# Mutations in an antibody Fv designed against RsfS

The target was ribosomal silencing factor RsfS from Eubacteriales: MELNDRQIVELACKTLAEKKAVDIKIIEVVGMTDITDYFIVCSGRSMPQVKALCENLEEKMEENGVFARRKEGAETGRWIVIDYLNVVVHIFHHETREFYQLDKLWNNGNNVVDYGE

The starting Fv, numbered sequentially along each chain, was: VH: EVQLVQSGPELKKPGASVKVSCKASGYFSHFVFINWVRQAPGQGLEWMGWILIGNPNKTYADDFKGRFVFSLDTSVSTAYLQISSLKAEDTAVYYCERVLFEPNWGQGTLVTVSS VL: DIQVTQSPSSLSASVGDRVTITCITSTDDDVQINWYQQKPGKVPKLLISGPEAHEPGVPSRFSGSGSGTDFTLTISSLQPEDVATYYCLQGQNWRATFGQGTKVEIK

Computed backbone of the complex, before any changes:
Amino acid sequence: MELNDRQIVELACKTLAEKKAVDIKIIEVVGMTDITDYFIVCSGRSMPQVKALCENLEEKMEENGVFARRKEGAETGRWIVIDYLNVVVHIFHHETREFYQLDKLWNNGNNVVDYGE
Amino acid sequence: EVQLVQSGPELKKPGASVKVSCKASGYFSHFVFINWVRQAPGQGLEWMGWILIGNPNKTYADDFKGRFVFSLDTSVSTAYLQISSLKAEDTAVYYCERVLFEPNWGQGTLVTVSS
Amino acid sequence: DIQVTQSPSSLSASVGDRVTITCITSTDDDVQINWYQQKPGKVPKLLISGPEAHEPGVPSRFSGSGSGTDFTLTISSLQPEDVATYYCLQGQNWRATFGQGTKVEIK
Repeated sequence: MELNDRQIVELACKTLAEKKAVDIKIIEVVGMTDITDYFIVCSGRSMPQVKALCENLEEKMEENGVFARRKEGAETGRWIVIDYLNVVVHIFHHETREFYQLDKLWNNGNNVVDYGE
Repeated sequence: EVQLVQSGPELKKPGASVKVSCKASGYFSHFVFINWVRQAPGQGLEWMGWILIGNPNKTYADDFKGRFVFSLDTSVSTAYLQISSLKAEDTAVYYCERVLFEPNWGQGTLVTVSS
Repeated sequence: DIQVTQSPSSLSASVGDRVTITCITSTDDDVQINWYQQKPGKVPKLLISGPEAHEPGVPSRFSGSGSGTDFTLTISSLQPEDVATYYCLQGQNWRATFGQGTKVEIK
């Protein structure tokens, strides 16, 4: 009944894509850090859309028995982090994503995949 | 919610070292930046750089490369700024700031360097 | 490092006046501007992140705008509690630079 990490990644990406998240990337960080195994990085076009993406993702994950250990940043909608243990989801306003370039910071050349290419 | 509490004021002589701490009262969020900002007496704010929680990446502004070292101890939710070979011009208030998750500035740590 | 020029360095205005503070950046490439308020004896407070977004609890009389290299913070009707020094922070490519600050006083 529990989803494994790859199933959690797929459910999250599918949900985000259905809700029109922009530029969804999966970053495998196993061996780069001990904190988590996967990042999912995506954007919303507005702060309300970023908040809505977070709410929709949480609802869908909870329907499947997946609960966040921690969520931060939801009040502003500029950068929301949802910690699902081995999977951490980053939902950015597009301007904030361009500023921090988190996917470049964690890119090792072979570990970043675009969802829905 | 999360508060950043910094270590107390320091009085040092030139050539000494100091280590300023910045402790989060509950939880370091993964994958956020801790900024360090300096303000000399009567002067404006200077961005010193940042350190990323959960990743060894850190960046120093050009004027702060060398004697200034950022570090983390996540087991006690604490960020550190170490300054070696202190000079009189290092006299300032040093702030830590957690980026993007509620306004979180530490209260500042006054470091005074005088002979 | 990125260069940013903030003007004016100080200003004095009456309660109710419109106040405008300007930051000009050395590059227009992927620049983000934040605005901070620092009241005397207090820690800085973020007012505006990105060119236009209010932080929670920031009065509506504060607004940010701009694009390219020119960015402004406007106080539409200056109030006594707005006496402070205001700073822009320019960010790009994991680096940032504060403007020199603008001290705002009441006449």

All structures and binding changes were computational predictions rather than laboratory measurements.

## Round 1

Light p.Gly91Asn, in CDR-L3, was predicted to be deleterious. The glycine had only grazed target Phe99. The mutant could not be placed on the target reliably, leaving the cause unclear.

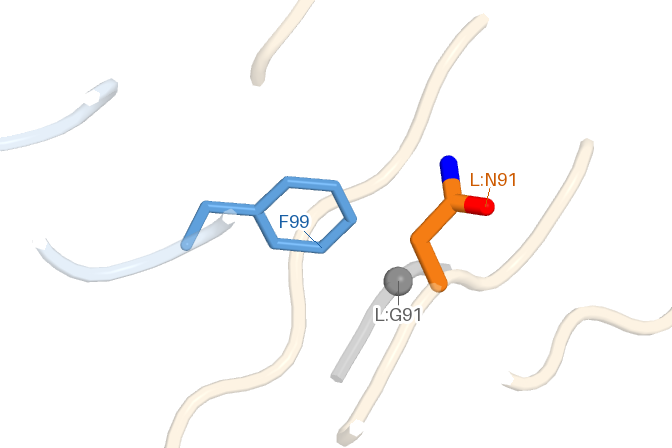
Light p.Gly91Asn beside target Phe99, with the old side chain gray, the new one orange and target residues blue. The close-ups each come from a single predicted structure, whose polar contacts are dashed; only those that persist from model to model count as bonds in the text.

## Round 2

Heavy p.Phe33Tyr, in CDR-H1, made binding far less likely, by the model. The phenylalanine had rested against target Trp79, Tyr100 and Leu105. No dependable pose emerged, but a hydroxyl may be poorly accommodated in this hydrophobic patch.

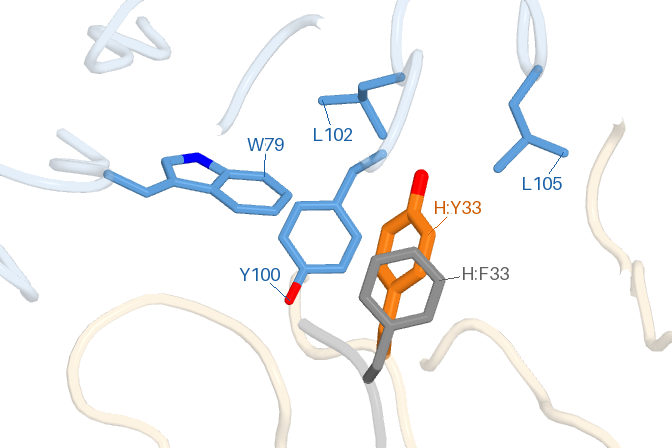
Heavy p.Phe33Tyr with target Trp79, Tyr100, Leu102 and Leu105.

## Round 3

Heavy p.Leu52Phe / light p.Glu55Gln was predicted to be neutral. In CDR-H2, phenylalanine extended the leucine's contact with target Leu105 to Leu102 and Trp106. In CDR-L2, glutamine replaced a salt bridge to target Arg78 with a hydrogen bond and packing. Both mutations may have been tolerated, or their effects may have cancelled.

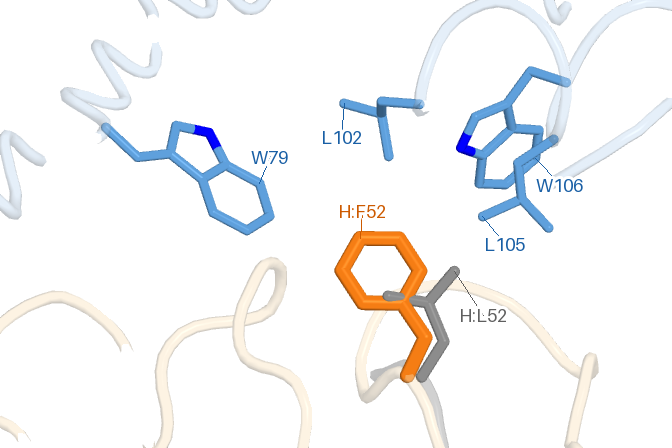
Heavy p.Leu52Phe with target Trp79, Leu102, Leu105 and Trp106.

## Round 4

Heavy p.Leu100Tyr, in CDR-H3, was expected to make little difference. Tyrosine lay against target Trp79, as leucine had. Heavy Phe101 also reached Trp79, while heavy Tyr27 and Ser29 lost contact with target Glu72. The starting design remained the parent.

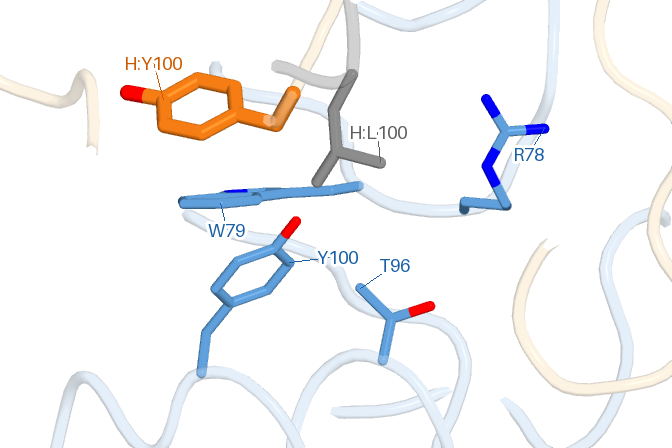
Heavy p.Leu100Tyr with target Arg78, Trp79, Thr96 and Tyr100.

## Round 5

Heavy p.Phe101Pro, in CDR-H3, was predicted to bind far more tightly and became the parent. Proline kept the phenylalanine's contacts with target Glu72 and Val81 but gave up Gly73. Neighbouring heavy Glu102 now met Glu72 and hydrogen-bonded to the Gly73 backbone. The small, rigid ring probably shaped the loop to fit this target strand.

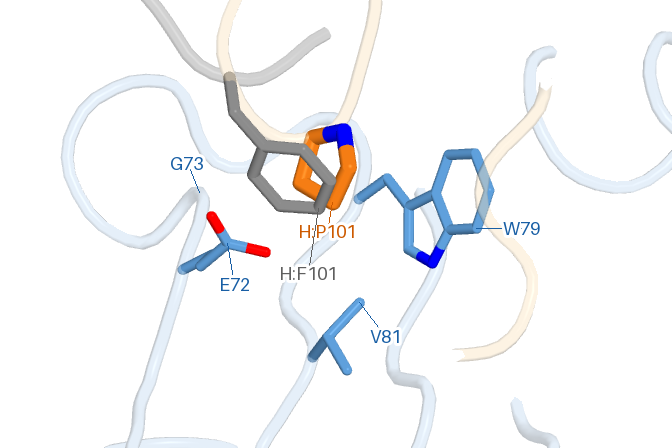
Heavy p.Phe101Pro with target Glu72, Gly73, Trp79 and Val81.

## Round 6

Heavy p.His30Gln / light p.Pro51Thr left predicted binding essentially unchanged. In CDR-H1, glutamine retained the histidine's contact with target Ile35 but not Val88, and heavy Thr74 also reached Ile35. Light position 51, in CDR-L2, made no stable contact with either side chain.

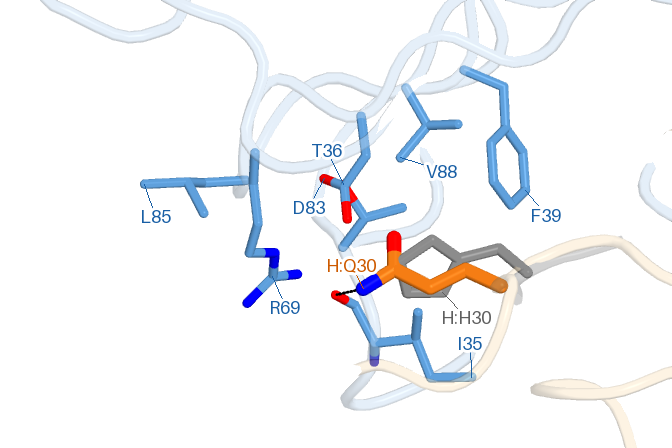
Heavy p.His30Gln with target Ile35, Phe39, Asp83, Val88 and nearby residues.

## Round 7

Heavy p.Arg98Phe / light p.Ala53Asp was expected to hurt. The CDR-H3 arginine had formed a salt bridge with target Glu72, whereas phenylalanine found no lasting partner. The CDR-L2 aspartate touched target Met47, as alanine had, but brought negative charge close to target Glu95. Either electrostatic change could explain the decline.

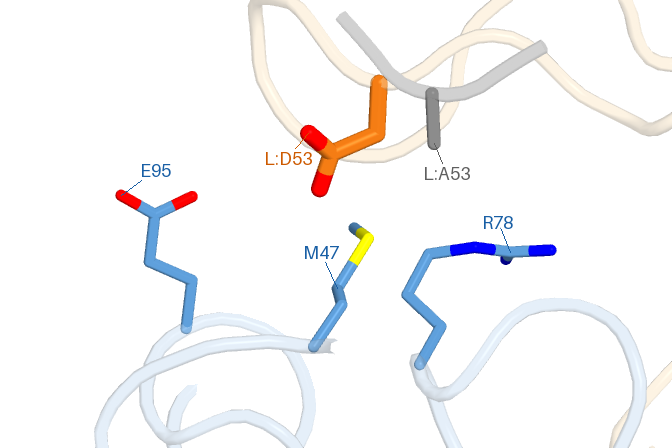
Light p.Ala53Asp with target Met47, Arg78 and Glu95.

## Round 8

Heavy p.Phe31His / p.Gly54Ala was predicted to bind more weakly. The CDR-H1 phenylalanine had contacted target Phe39, His90, Leu102 and Trp106, of which the more polar histidine kept only His90. In CDR-H2, alanine exchanged the glycine's backbone hydrogen bond to target Thr33 for contact with Ile35. Lost hydrophobic packing was a plausible cause, although the mutations were not separated.

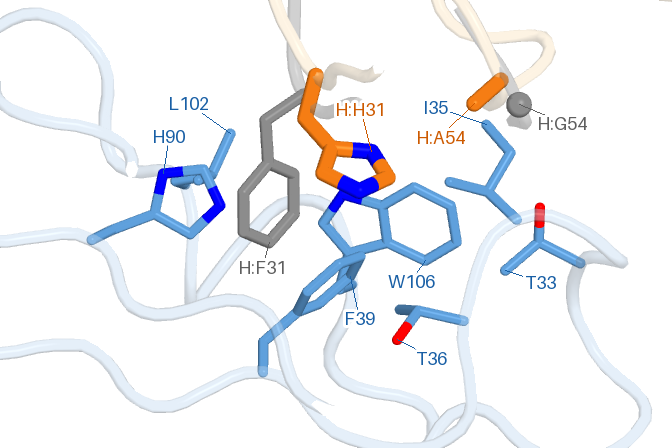
Heavy p.Phe31His / p.Gly54Ala with target Thr33, Ile35, Phe39, His90, Leu102 and Trp106.

## Round 9

Heavy p.Leu52Glu was predicted to be strongly deleterious. Leucine had lain against target Leu105 and Trp106. Glutamate hydrogen-bonded to Trp106 but lost Leu105, and backbone hydrogen bonds to target Leu105 and Gly73 disappeared elsewhere. One new bond probably could not repay the cost of placing a charge on this hydrophobic helix face.

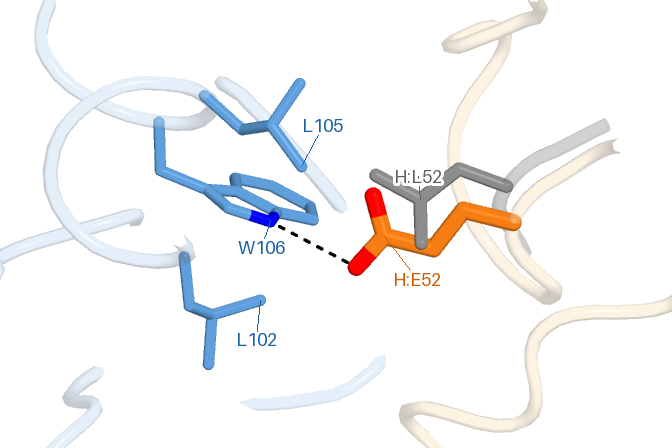
Heavy p.Leu52Glu with target Leu102, Leu105 and Trp106.

## Round 10

Light p.Pro51Tyr had no appreciable predicted effect. Neither residue engaged the target consistently, suggesting, as in round 6, that this position contributed little. The round 5 design remained the parent.

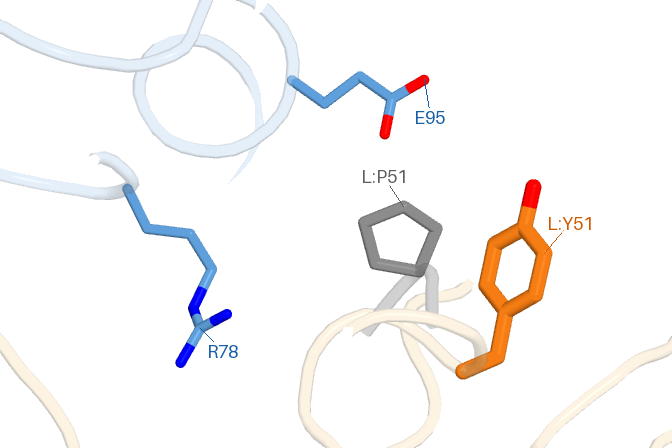
Light p.Pro51Tyr with target Arg78 and Glu95.

## Round 11

Heavy p.Leu100Ser / light p.Gly91Asn was more likely to bind, by the model, and was carried forward. Serine traded the leucine's contacts with target Trp79 and Tyr100 for a hydrogen bond to Glu72. Asparagine settled against target Phe99, and heavy Ser29 gained a hydrogen bond to target Asp83. Since the asparagine alone had been unfavorable in round 1, either the serine drove the gain or the altered CDR-H3 made the asparagine useful.

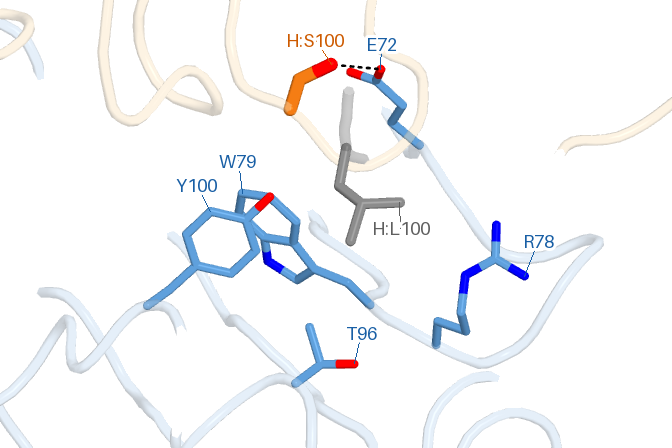
Heavy p.Leu100Ser with target Glu72, Arg78, Trp79, Thr96 and Tyr100.

## Round 12

Light p.Ala96Tyr, in CDR-L3, weakened predicted binding. Alanine had no persistent target contact, and tyrosine only brushed target Phe99. The contacts did not explain the loss.

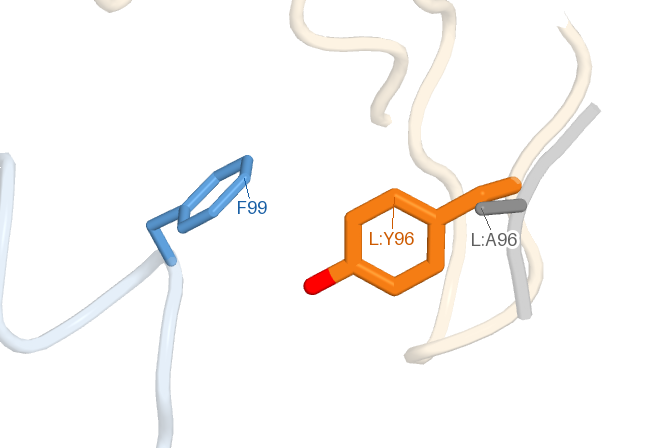
Light p.Ala96Tyr with target Phe99.

## Round 13

Heavy p.Phe33Trp / p.Gly54Ala was predicted to be beneficial and became the parent. Tryptophan reached target Tyr100 and Leu105, where phenylalanine had by now touched only Leu105. Alanine gave up the backbone hydrogen bond to target Thr33 but met Phe39 and Trp106, and heavy Asn55 gained a hydrogen bond to the target Leu105 backbone.

Fuller hydrophobic coverage probably helped, though neither mutation could be credited alone. The result also suggested that tyrosine's problem in round 2 was not simply size, and that alanine's effect in round 8 was masked or depended on its neighbours.

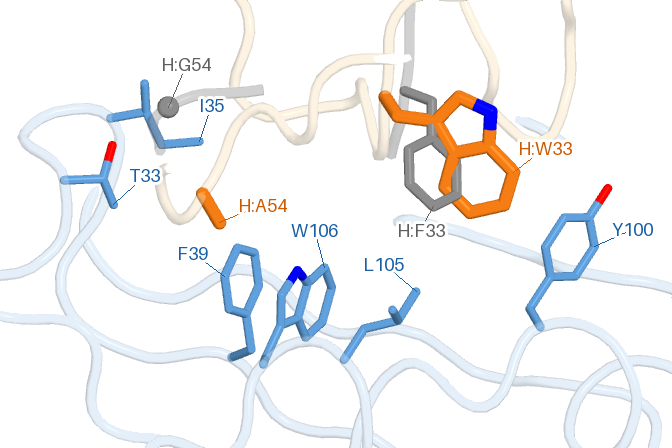
Heavy p.Phe33Trp / p.Gly54Ala with target Thr33, Ile35, Phe39, Tyr100, Leu105 and Trp106.

## Round 14

Heavy p.Asn55His, in CDR-H2, was predicted to be neutral. Histidine preserved the contact with target Met32 but lost the hydrogen bond to the Leu105 backbone, which therefore appeared dispensable. The parent kept asparagine.

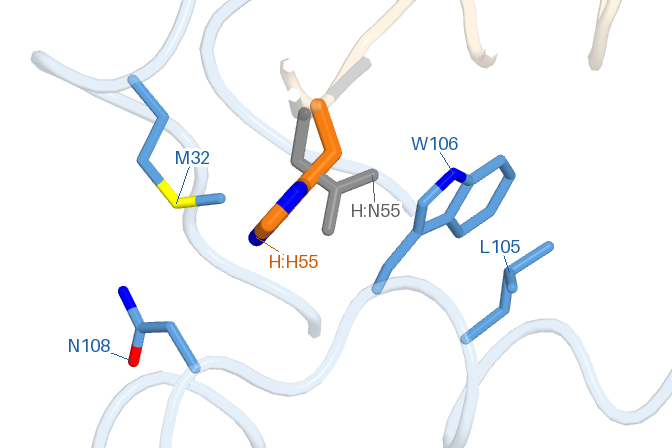
Heavy p.Asn55His with target Met32, Leu105, Trp106 and Asn108.

## Round 15

Heavy p.Tyr27Leu / p.Pro101Leu was predicted to bind far more weakly. Each leucine kept its predecessor's partners: target Arg69 for position 27 in CDR-H1, and Glu72, Trp79 and Val81 for position 101. However, heavy Ser100 and Glu102 both lost their hydrogen bonds to Glu72. This fitted a role for proline in shaping the loop, although the mutation at position 27 may have contributed.

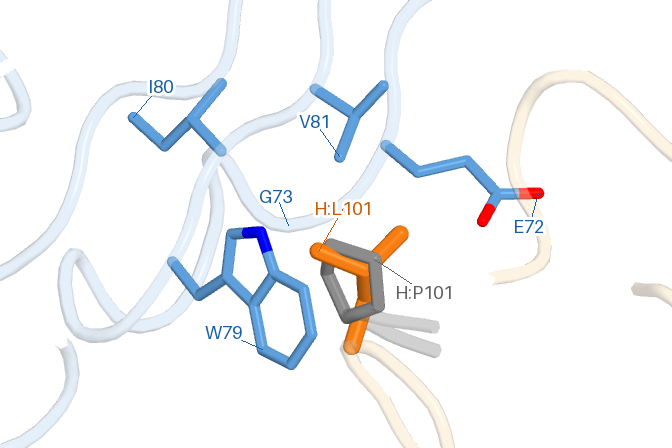
Heavy p.Pro101Leu with target Glu72, Gly73, Trp79, Ile80 and Val81.

## Round 16

Heavy p.His30Ala / p.Ser100Gly was less likely to bind, by the model. Histidine had contacted target Arg70 and Glu72, but alanine reached only Glu72. Glycine lost the serine's hydrogen bond to Glu72 and merely skimmed target Trp79, while heavy Glu102 lost its backbone bond to Glu72. Reduced packing and a looser loop were both possible causes.

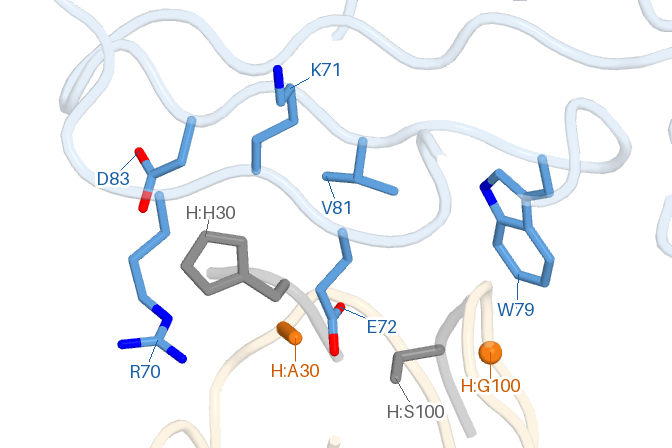
Heavy p.His30Ala / p.Ser100Gly with target Arg70, Glu72, Trp79, Val81 and nearby residues.

## Round 17

Heavy p.Ser100Val / p.Pro101Tyr was expected to hurt severely. It removed both the hydroxyl that bonded to target Glu72 and the proline that lay against Glu72, Trp79 and Val81. No reliable complex was obtained, so disruption of the CDR-H3 fit remained an inference.

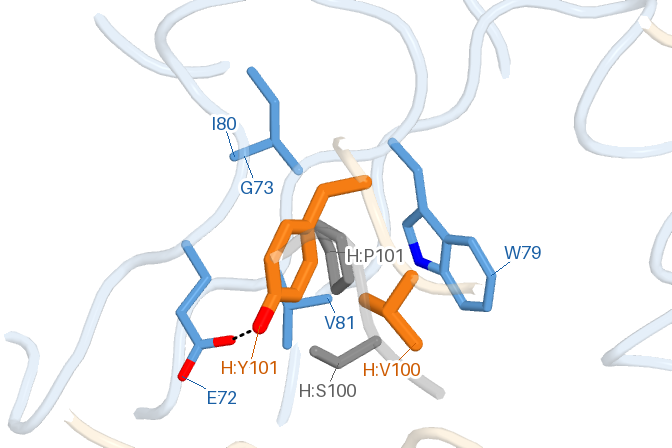
Heavy p.Ser100Val / p.Pro101Tyr with target Glu72, Gly73, Trp79, Ile80 and Val81.

## Round 18

Heavy p.His30Leu was predicted to bind more tightly and was kept. Leucine retained the histidine's contacts with target Arg70 and Glu72 and added Val81. Its branched, nonpolar side chain probably suited the valine and the aliphatic stems of the two charged residues. Neither polar glutamine nor short alanine had brought a gain, though both were paired with other mutations.

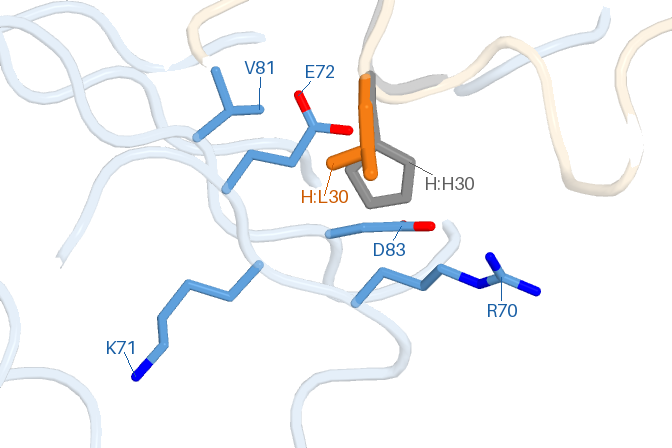
Heavy p.His30Leu with target Arg70, Lys71, Glu72, Val81 and Asp83.

## What the predictions favor

The round 18 design was the best overall, with a confidently modelled interface and far stronger predicted binding than the start. It carried heavy p.His30Leu / p.Phe33Trp / p.Gly54Ala / p.Leu100Ser / p.Pro101Leu's counterpart p.Phe101Pro, together with light p.Gly91Asn.

Its sequence was: VH: EVQLVQSGPELKKPGASVKVSCKASGYFSLFVWINWVRQAPGQGLEWMGWILIANPNKTYADDFKGRFVFSLDTSVSTAYLQISSLKAEDTAVYYCERVSPEPNWGQGTLVTVSS VL: DIQVTQSPSSLSASVGDRVTITCITSTDDDVQINWYQQKPGKVPKLLISGPEAHEPGVPSRFSGSGSGTDFTLTISSLQPEDVATYYCLQNQNWRATFGQGTKVEIK

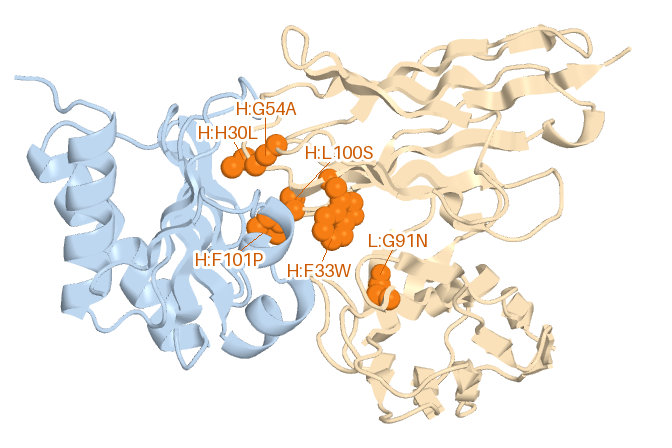
The final complex, with the target pale blue, the binder pale orange and side chains that differ from the start as orange spheres.

Around target Glu72, Trp79 and Val81, the predictions favored proline at heavy 101, the largest gain, and leucine at heavy 30. They also favored designs offering Glu72 a salt bridge from heavy Arg98 and a hydrogen bond from heavy Ser100.

The hydrophobic surface of target Phe39, Tyr100, Leu102, Leu105 and Trp106 was best matched by tryptophan at heavy 33 together with alanine at heavy 54, and a nonpolar residue such as leucine at heavy 52. Light Trp94, never mutated, also met target Tyr100 and Leu105, while light Asn91 lay against target Phe99 and light Glu55 paired with target Arg78. Light 51 and heavy 55 tolerated the substitutions tried.

The predictions argued against glutamate at heavy 52 and tyrosine at heavy 33 or light 96. On evidence from paired mutations, they also disfavored histidine at heavy 31, aspartate at light 53, removing heavy Arg98, and replacing heavy Pro101 with a bulkier residue.